The binder, an antibody Fv, covers a surface of a DUF2147 domain-containing protein from Roseobacteraceae where two strands and their connecting loop run beside a short helical turn. Exposed hydrophobic side chains fill the middle of this patch, and basic ones line its edges. Nothing here draws on binding measurements: every structure and effect is predicted.

Target sequence: MRSIVLACVFGLWASAPAYAKDSIVGVWQTEPDRKELTSHIEVAPCGAGYCGRVLRAFDPTGAEVTTRNIGRMLFWDMKPQDNGTFGGGAAYVPILNVTTSNVALTLSGERLEVKGRVGLMRGTQVWTRLR

Starting design: VH: EVQLVESGGGLIQPGGSLRLSCAASGLTFSSLVSSWVRQAPGKGLEWVSVIFGNGSTAYADSVKGRFTISRDNSKNTLYLQMNSLRAEDTAVYYCARRGNFSESWGQGTLVTVSS VL: DIQMTQSPSSLSASVGDRVTITCQASQDIDDALNWYQQKPGKAPKLLIYDASKLYTGVPSRFSGSGSGTDFTFTISSLQPEDIATYYCQQFDYTTMTFGQGTRLEIK

Backbone model:
Amino acid sequence: MRSIVLACVFGLWASAPAYAKDSIVGVWQTEPDRKELTSHIEVAPCGAGYCGRVLRAFDPTGAEVTTRNIGRMLFWDMKPQDNGTFGGGAAYVPILNVTTSNVALTLSGERLEVKGRVGLMRGTQVWTRLR
Amino acid sequence: EVQLVESGGGLIQPGGSLRLSCAASGLTFSSLVSSWVRQAPGKGLEWVSVIFGNGSTAYADSVKGRFTISRDNSKNTLYLQMNSLRAEDTAVYYCARRGNFSESWGQGTLVTVSS
Amino acid sequence: DIQMTQSPSSLSASVGDRVTITCQASQDIDDALNWYQQKPGKAPKLLIYDASKLYTGVPSRFSGSGSGTDFTFTISSLQPEDIATYYCQQFDYTTMTFGQGTRLEIK
């Protein structure tokens, strides 16, 4: 194991493990939508909380496509909550064309669960971290 | 609180066309999801078509290419255009509306497709 | 599309009995499941949404449970007015499919 010696020399093992920062910040890949499109969502600090914005979209072959949602803010003002989720903000639900404050994000490793509710309507997606 | 009334059903021969209407009274027909559901005599419920808040639509495989859902929010009305009708399309057709906190159904309109 | 399979197709029970109907989805639908009651000649009525939540105005003898693929609907004490056909439905932002129905009769 020739690489072990280099890691020990720089104290790489004393650095925070890959999970030291449990942050929703990053770029996330959505589940496919009704048109079989996937999107890349950038989650970043914005204002007093976190925002999610559509960066890019792809068809089932992996080719990049343009949609009306490119650049759109999907959620905003999302803050850490006492139950370990992110909430207290709002989200735009594209298929319903409405905004709801009933939205929660739950981080688990490389997965981000996105739950939304608009009255009797609900939806859940699990996004996968890209970076 | 929202009342839905279907109309446009009747007797039609195979290959014919009908247009169903669903008028909402009281509140506007601004809803998150509007749909048509049918029930053949003595059979279960079958969803037919849906229109979402953003205007996108979906259809059951059995009606794709023959049926078209649409809405006119200014008239508070949902439509189902049915073309190339078949005997197996014989059913009571219900419209349904799901808003934030309520779900409303009409009482149905009978479509009979028979020679 | 998701397939929804109800069991049993029909049943008879006496007033006061506990009645149980099951519904199985062909794939994981989390808790995106509704239960409907339909009386003869009437439109369906929503009873339960999100697998277990009681719709406004629905009597508390009706309940639902389950998540994933297996769901249960229960009437804790059957009443004469509960004679109907009951349907499960997968329904969320993107999909909606009914089970084939369960016809409930009073002995």

Numbering is sequential along each chain, and binder residues are marked heavy or light. At the outset, heavy CDR-H2 lies against target P94 and I95, both chains surround target L120 and M121, and light-chain aspartates pair with target R117 and R122. Each design is built on, and compared with, the best one so far, called the working design.

By the model's reckoning, the light Y93L variant binds about as well as the working design. The CDR-L3 tyrosine packs against target V93, I95, L96, M121, R122 and G123 and hydrogen bonds to the G116 backbone. Leucine retains only L96 and R122, while its backbone accepts a hydrogen bond from target R34. The contacts do not explain why this smaller footprint costs so little. Tyrosine stays.

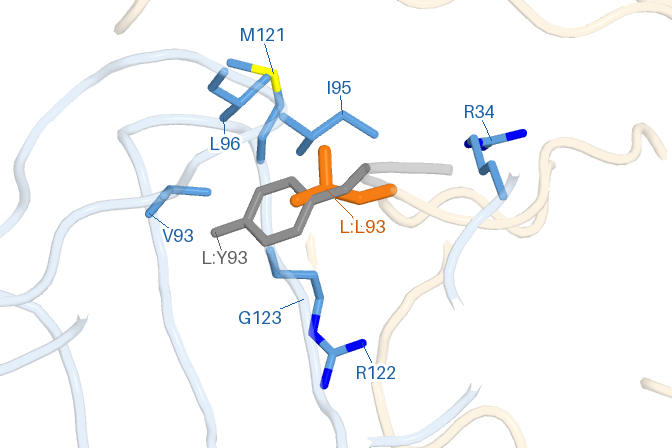
Light Y93L near target R34, I95, L96 and R122, with the old side chain gray, the new one orange and target residues blue. In every panel, a dashed line is a polar contact in that particular model; some don't hold up in repeat predictions, and the text doesn't count them.

What heavy G99I + light A32R is predicted to do to binding is weaken it greatly. The original small residues, in CDR-H3 and CDR-L1, only graze target L120 and R122, respectively, and the variant cannot be placed reliably on the target. Isoleucine may crowd the loop, or arginine may repel R122, but the two effects cannot be separated. Both substitutions are dropped.

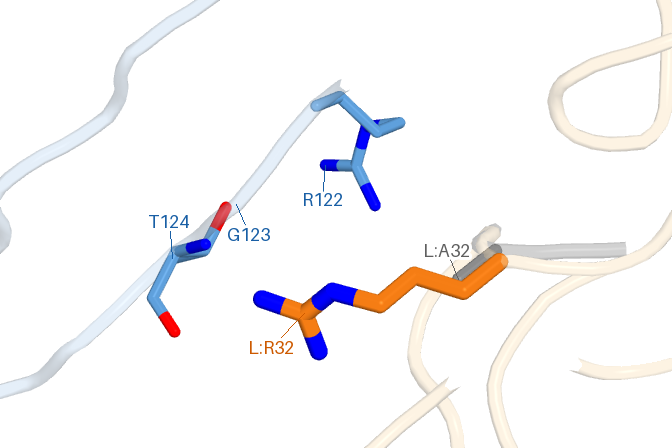
Light A32R, overlaid on the earlier pose, near target R122, G123 and T124.

Heavy L32S weakens predicted binding to the target. The CDR-H1 leucine rests against target M121, which the short, polar serine hardly reaches. The binder also shifts: light D30 trades target R122 for R117, heavy F52 and F101 lose their packing on target R34 and G119, and new contacts form with target V118 and L120. Leucine probably helps seat the binder and is retained.

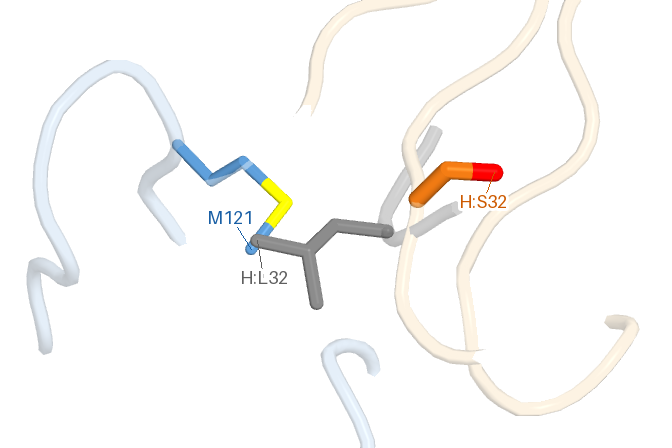
Heavy L32S beside target M121, with the old binder overlaid on the new pose.

The computed effect of light Y93W on binding is favorable. Tryptophan keeps the tyrosine's packing partners and adds packing on target G116 in place of the hydrogen bond there. Its backbone also hydrogen bonds to that of target R122. The broader ring plausibly fits better between the target's helical turn and strands, although the leucine result shows that size alone does not set the outcome. This variant becomes the working design.

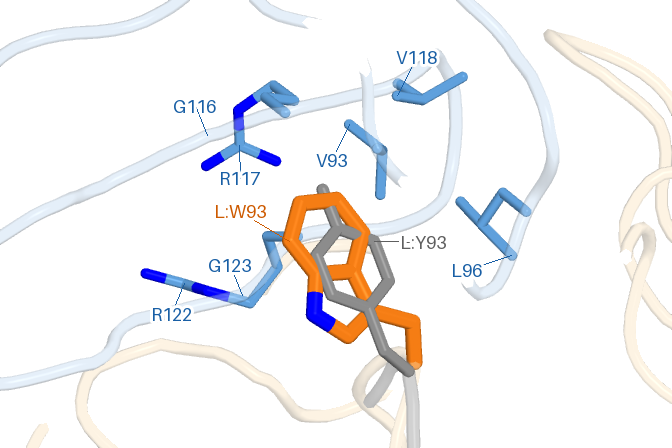
Light Y93W among target V93, L96, G116, R117, V118, R122 and G123.

Here heavy L32Y + light Y49R lowers predicted binding. Heavy Y32 keeps target V118, leaves M121 for V98 and forms a backbone hydrogen bond with L96. Light R49, in the framework, still packs on target L120 but brings positive charge close to R117. Elsewhere, heavy S30 gains a hydrogen bond to target N97, heavy N100 loses its bond to target L120, and light W93 loses target I95. Either repulsion or the rearranged packing could be responsible, and neither substitution is kept.

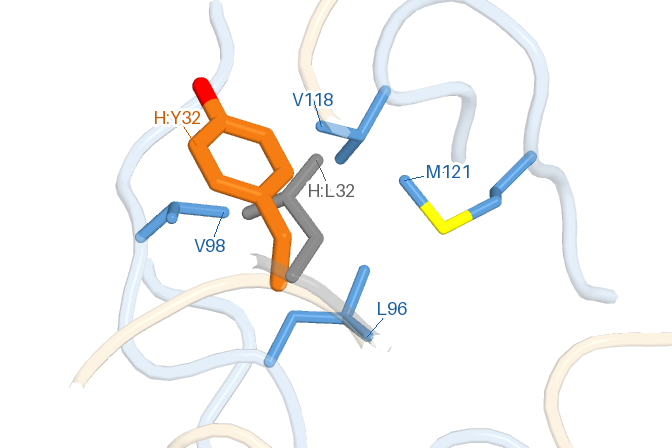
Heavy L32Y with target L96, V98, V118 and M121.

In the model, the light Y55A variant is a weaker binder than the working design. The CDR-L2 tyrosine covers target L120, whereas alanine makes no lasting contact. Light D50 gains a salt bridge to target R122, but this apparently does not make up for uncovering a hydrophobic side chain. Tyrosine is retained.

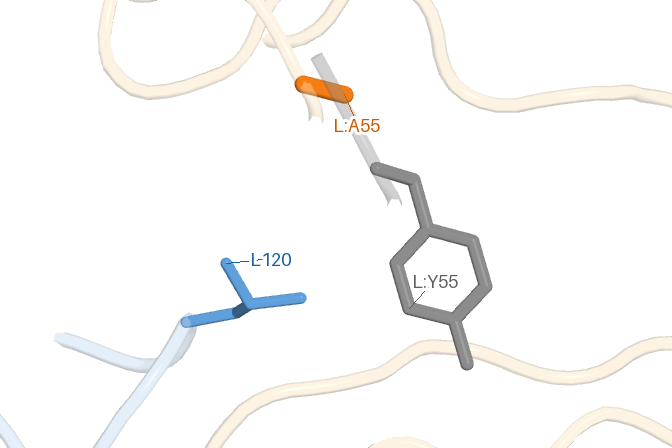
Light Y55A beside target L120.

What heavy G53L does to computed binding is weaken it. The CDR-H2 glycine forms a backbone-to-backbone hydrogen bond with target I95. Leucine packs on target L96 and N97 but loses that bond, suggesting that the side chain hinders the close approach of the two backbones. Glycine remains.

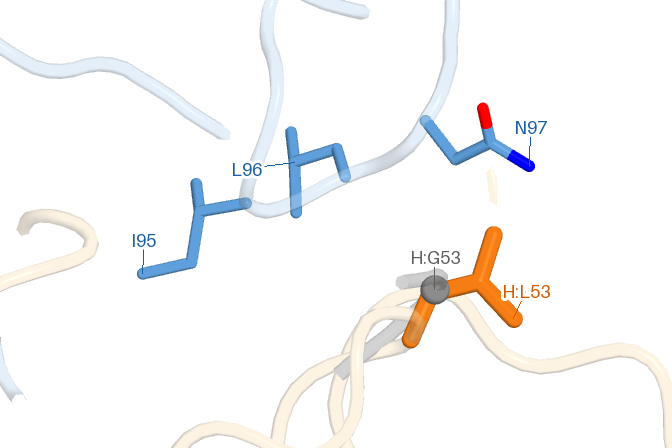
Heavy G53L near target I95, L96 and N97.

Heavy F101L leaves predicted binding essentially unchanged. The CDR-H3 phenylalanine lies against target G119, while leucine only brushes G119 and L120. The ring's contact with the loop tip therefore seems to contribute little. The working design keeps phenylalanine.

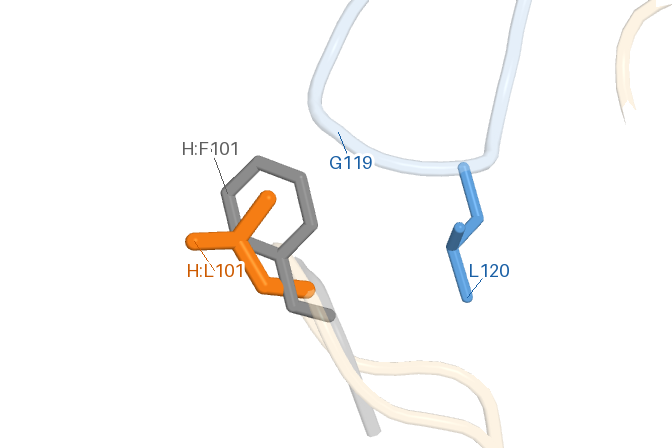
Heavy F101L next to target G119 and L120.

The modelled effect of heavy S102K + light D31T on binding is favorable. In CDR-H3, lysine is as marginal to target L120 as serine is. In CDR-L1, threonine replaces the aspartate's packing and salt bridge on target R122 with a hydrogen bond. Light D50 now bridges to R122, and light W93 loses target M121. The arginine thus gains a different acidic partner, which may be better placed, but neither substitution can be credited alone. Both enter the working design.

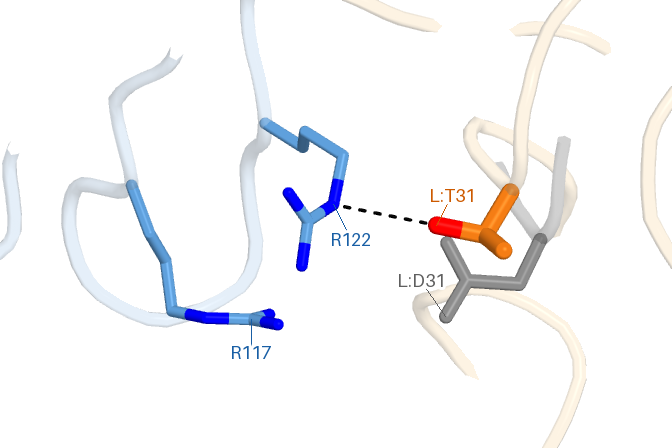
Light D31T with target R117 and R122.

Here heavy R98Y keeps predicted binding roughly steady. In this comparison both arginine and tyrosine sit in only slight contact with target M121, and heavy L32 picks up target V98. So weak a contact may leave little for this CDR-H3 substitution to change. Arginine stays.

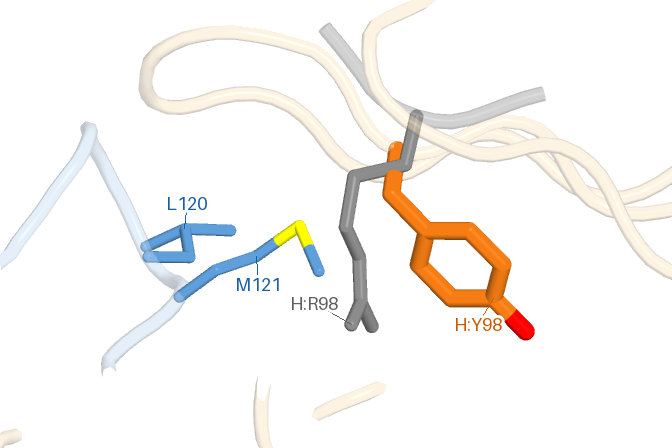
Heavy R98Y near target L120 and M121.

By the model's reckoning, the heavy K102F + light D92W variant is a far weaker binder than the working design. The lysine and the CDR-L3 aspartate lie at the fringes of target L120 and R122, respectively, and with both replaced no dependable complex emerges. Added bulk, or loss of negative charge near R122, might be the cause, but the contacts cannot say. The pair is discarded.

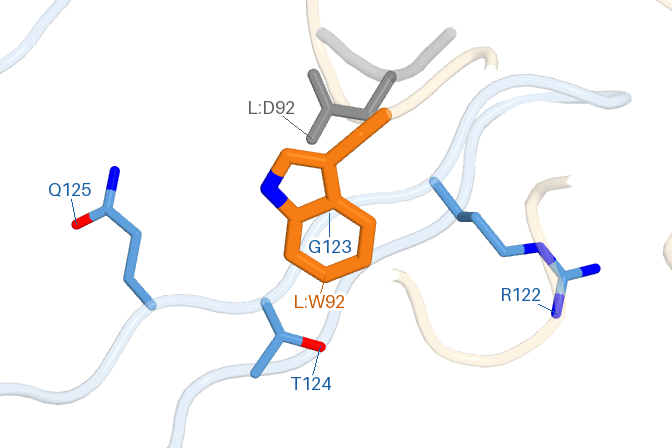
Light D92W near target R122, G123, T124 and Q125.

What heavy G99L + light W93E is expected to do to binding is weaken it severely. The glycine just reaches target M121, while the tryptophan spans V93, I95, L96 and the strand residues G116, R117, R122 and G123. Again no trustworthy pose is found. Burying a carboxylate in this largely nonpolar site is probably costly, but this is also the second enlargement of heavy G99 to accompany a lost pose, so either could be at fault. Neither is carried forward.

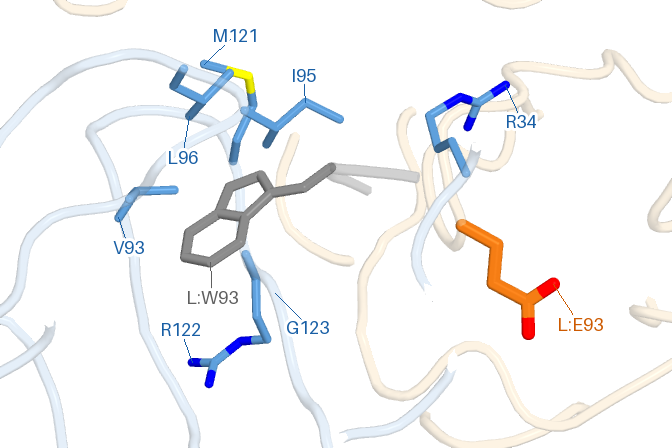
Light W93E, overlaid on the earlier pose, near target V93, I95, L96, M121 and R122.

Heavy S56D + heavy N100H strengthens predicted binding to the target. In CDR-H2, serine scarcely meets target I95, whereas aspartate packs on it and forms salt bridges with target K35 and R68. In CDR-H3, histidine preserves the backbone hydrogen bond to target L120 and adds packing on V118. Both changes suit their surroundings, one basic and one hydrophobic, though their shares of the gain are unknown. This becomes the working design.

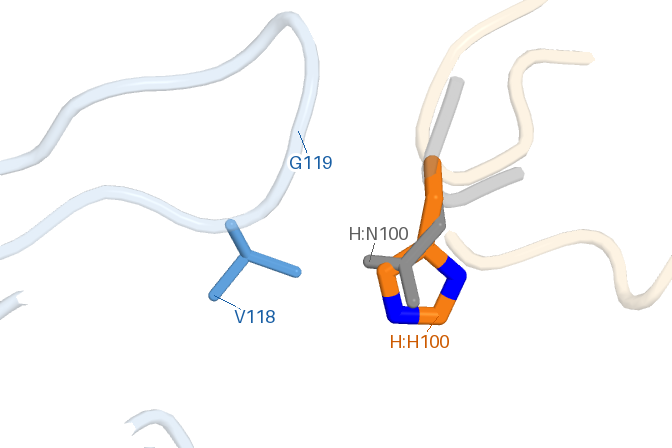
Heavy N100H beside target V118 and G119.

The predicted effect of heavy F52Y + heavy H100V on binding is about neutral. Tyrosine packs on target R34 and I95 just as phenylalanine does, and valine reproduces the histidine's contacts with V118 and L120. Light W93 regains target M121, while heavy D56 loses target I95. Both positions appear to tolerate a side chain that maintains the packing. The working design stands.

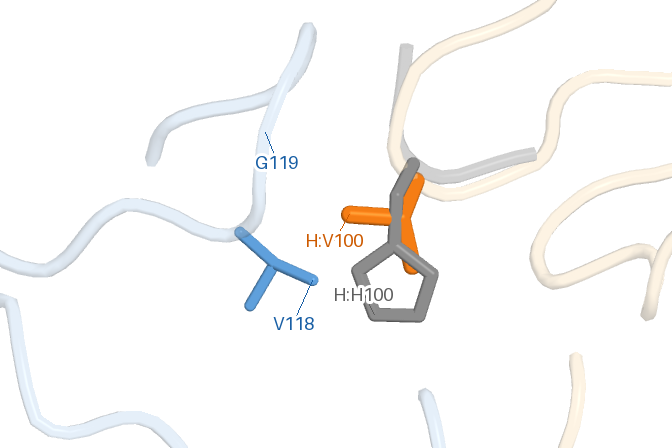
Heavy H100V beside target V118 and G119.

The best design overall carries heavy S56D + N100H + S102K and light D31T + Y93W. It is predicted to bind far better than the start, with a confidently modelled interface.

Final design: VH: EVQLVESGGGLIQPGGSLRLSCAASGLTFSSLVSSWVRQAPGKGLEWVSVIFGNGDTAYADSVKGRFTISRDNSKNTLYLQMNSLRAEDTAVYYCARRGHFKESWGQGTLVTVSS VL: DIQMTQSPSSLSASVGDRVTITCQASQDIDTALNWYQQKPGKAPKLLIYDASKLYTGVPSRFSGSGSGTDFTFTISSLQPEDIATYYCQQFDWTTMTFGQGTRLEIK

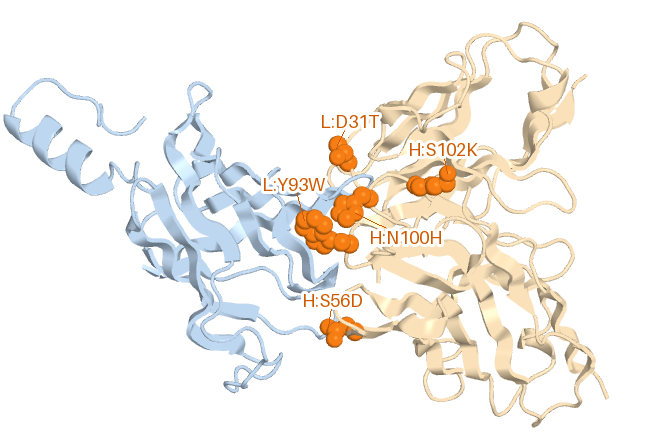
The final complex, with the target pale blue, the binder pale orange and side chains that differ from the start as orange spheres.

Against this target, the predictions favor hydrophobic coverage at the center: tryptophan at light 93 between the helical turn and strands, leucine at heavy 32 on target M121, and tyrosine at light 55 on target L120. They favor glycine at heavy 53 for backbone pairing with target I95, an aromatic ring at heavy 52, and a heavy 100 residue that packs on target V118 while its backbone bonds to L120. The basic rim is matched by aspartates at heavy 56, light 30 and light 50, with threonine at light 31. Heavy 98 and 101 appear more permissive. Shrinking heavy 32 or light 55 and enlarging heavy 53 are disfavored. On evidence from paired substitutions only, so are bulk at heavy 99, aromatics at heavy 102 and light 92, glutamate at light 93, and new arginines facing target R117 or R122.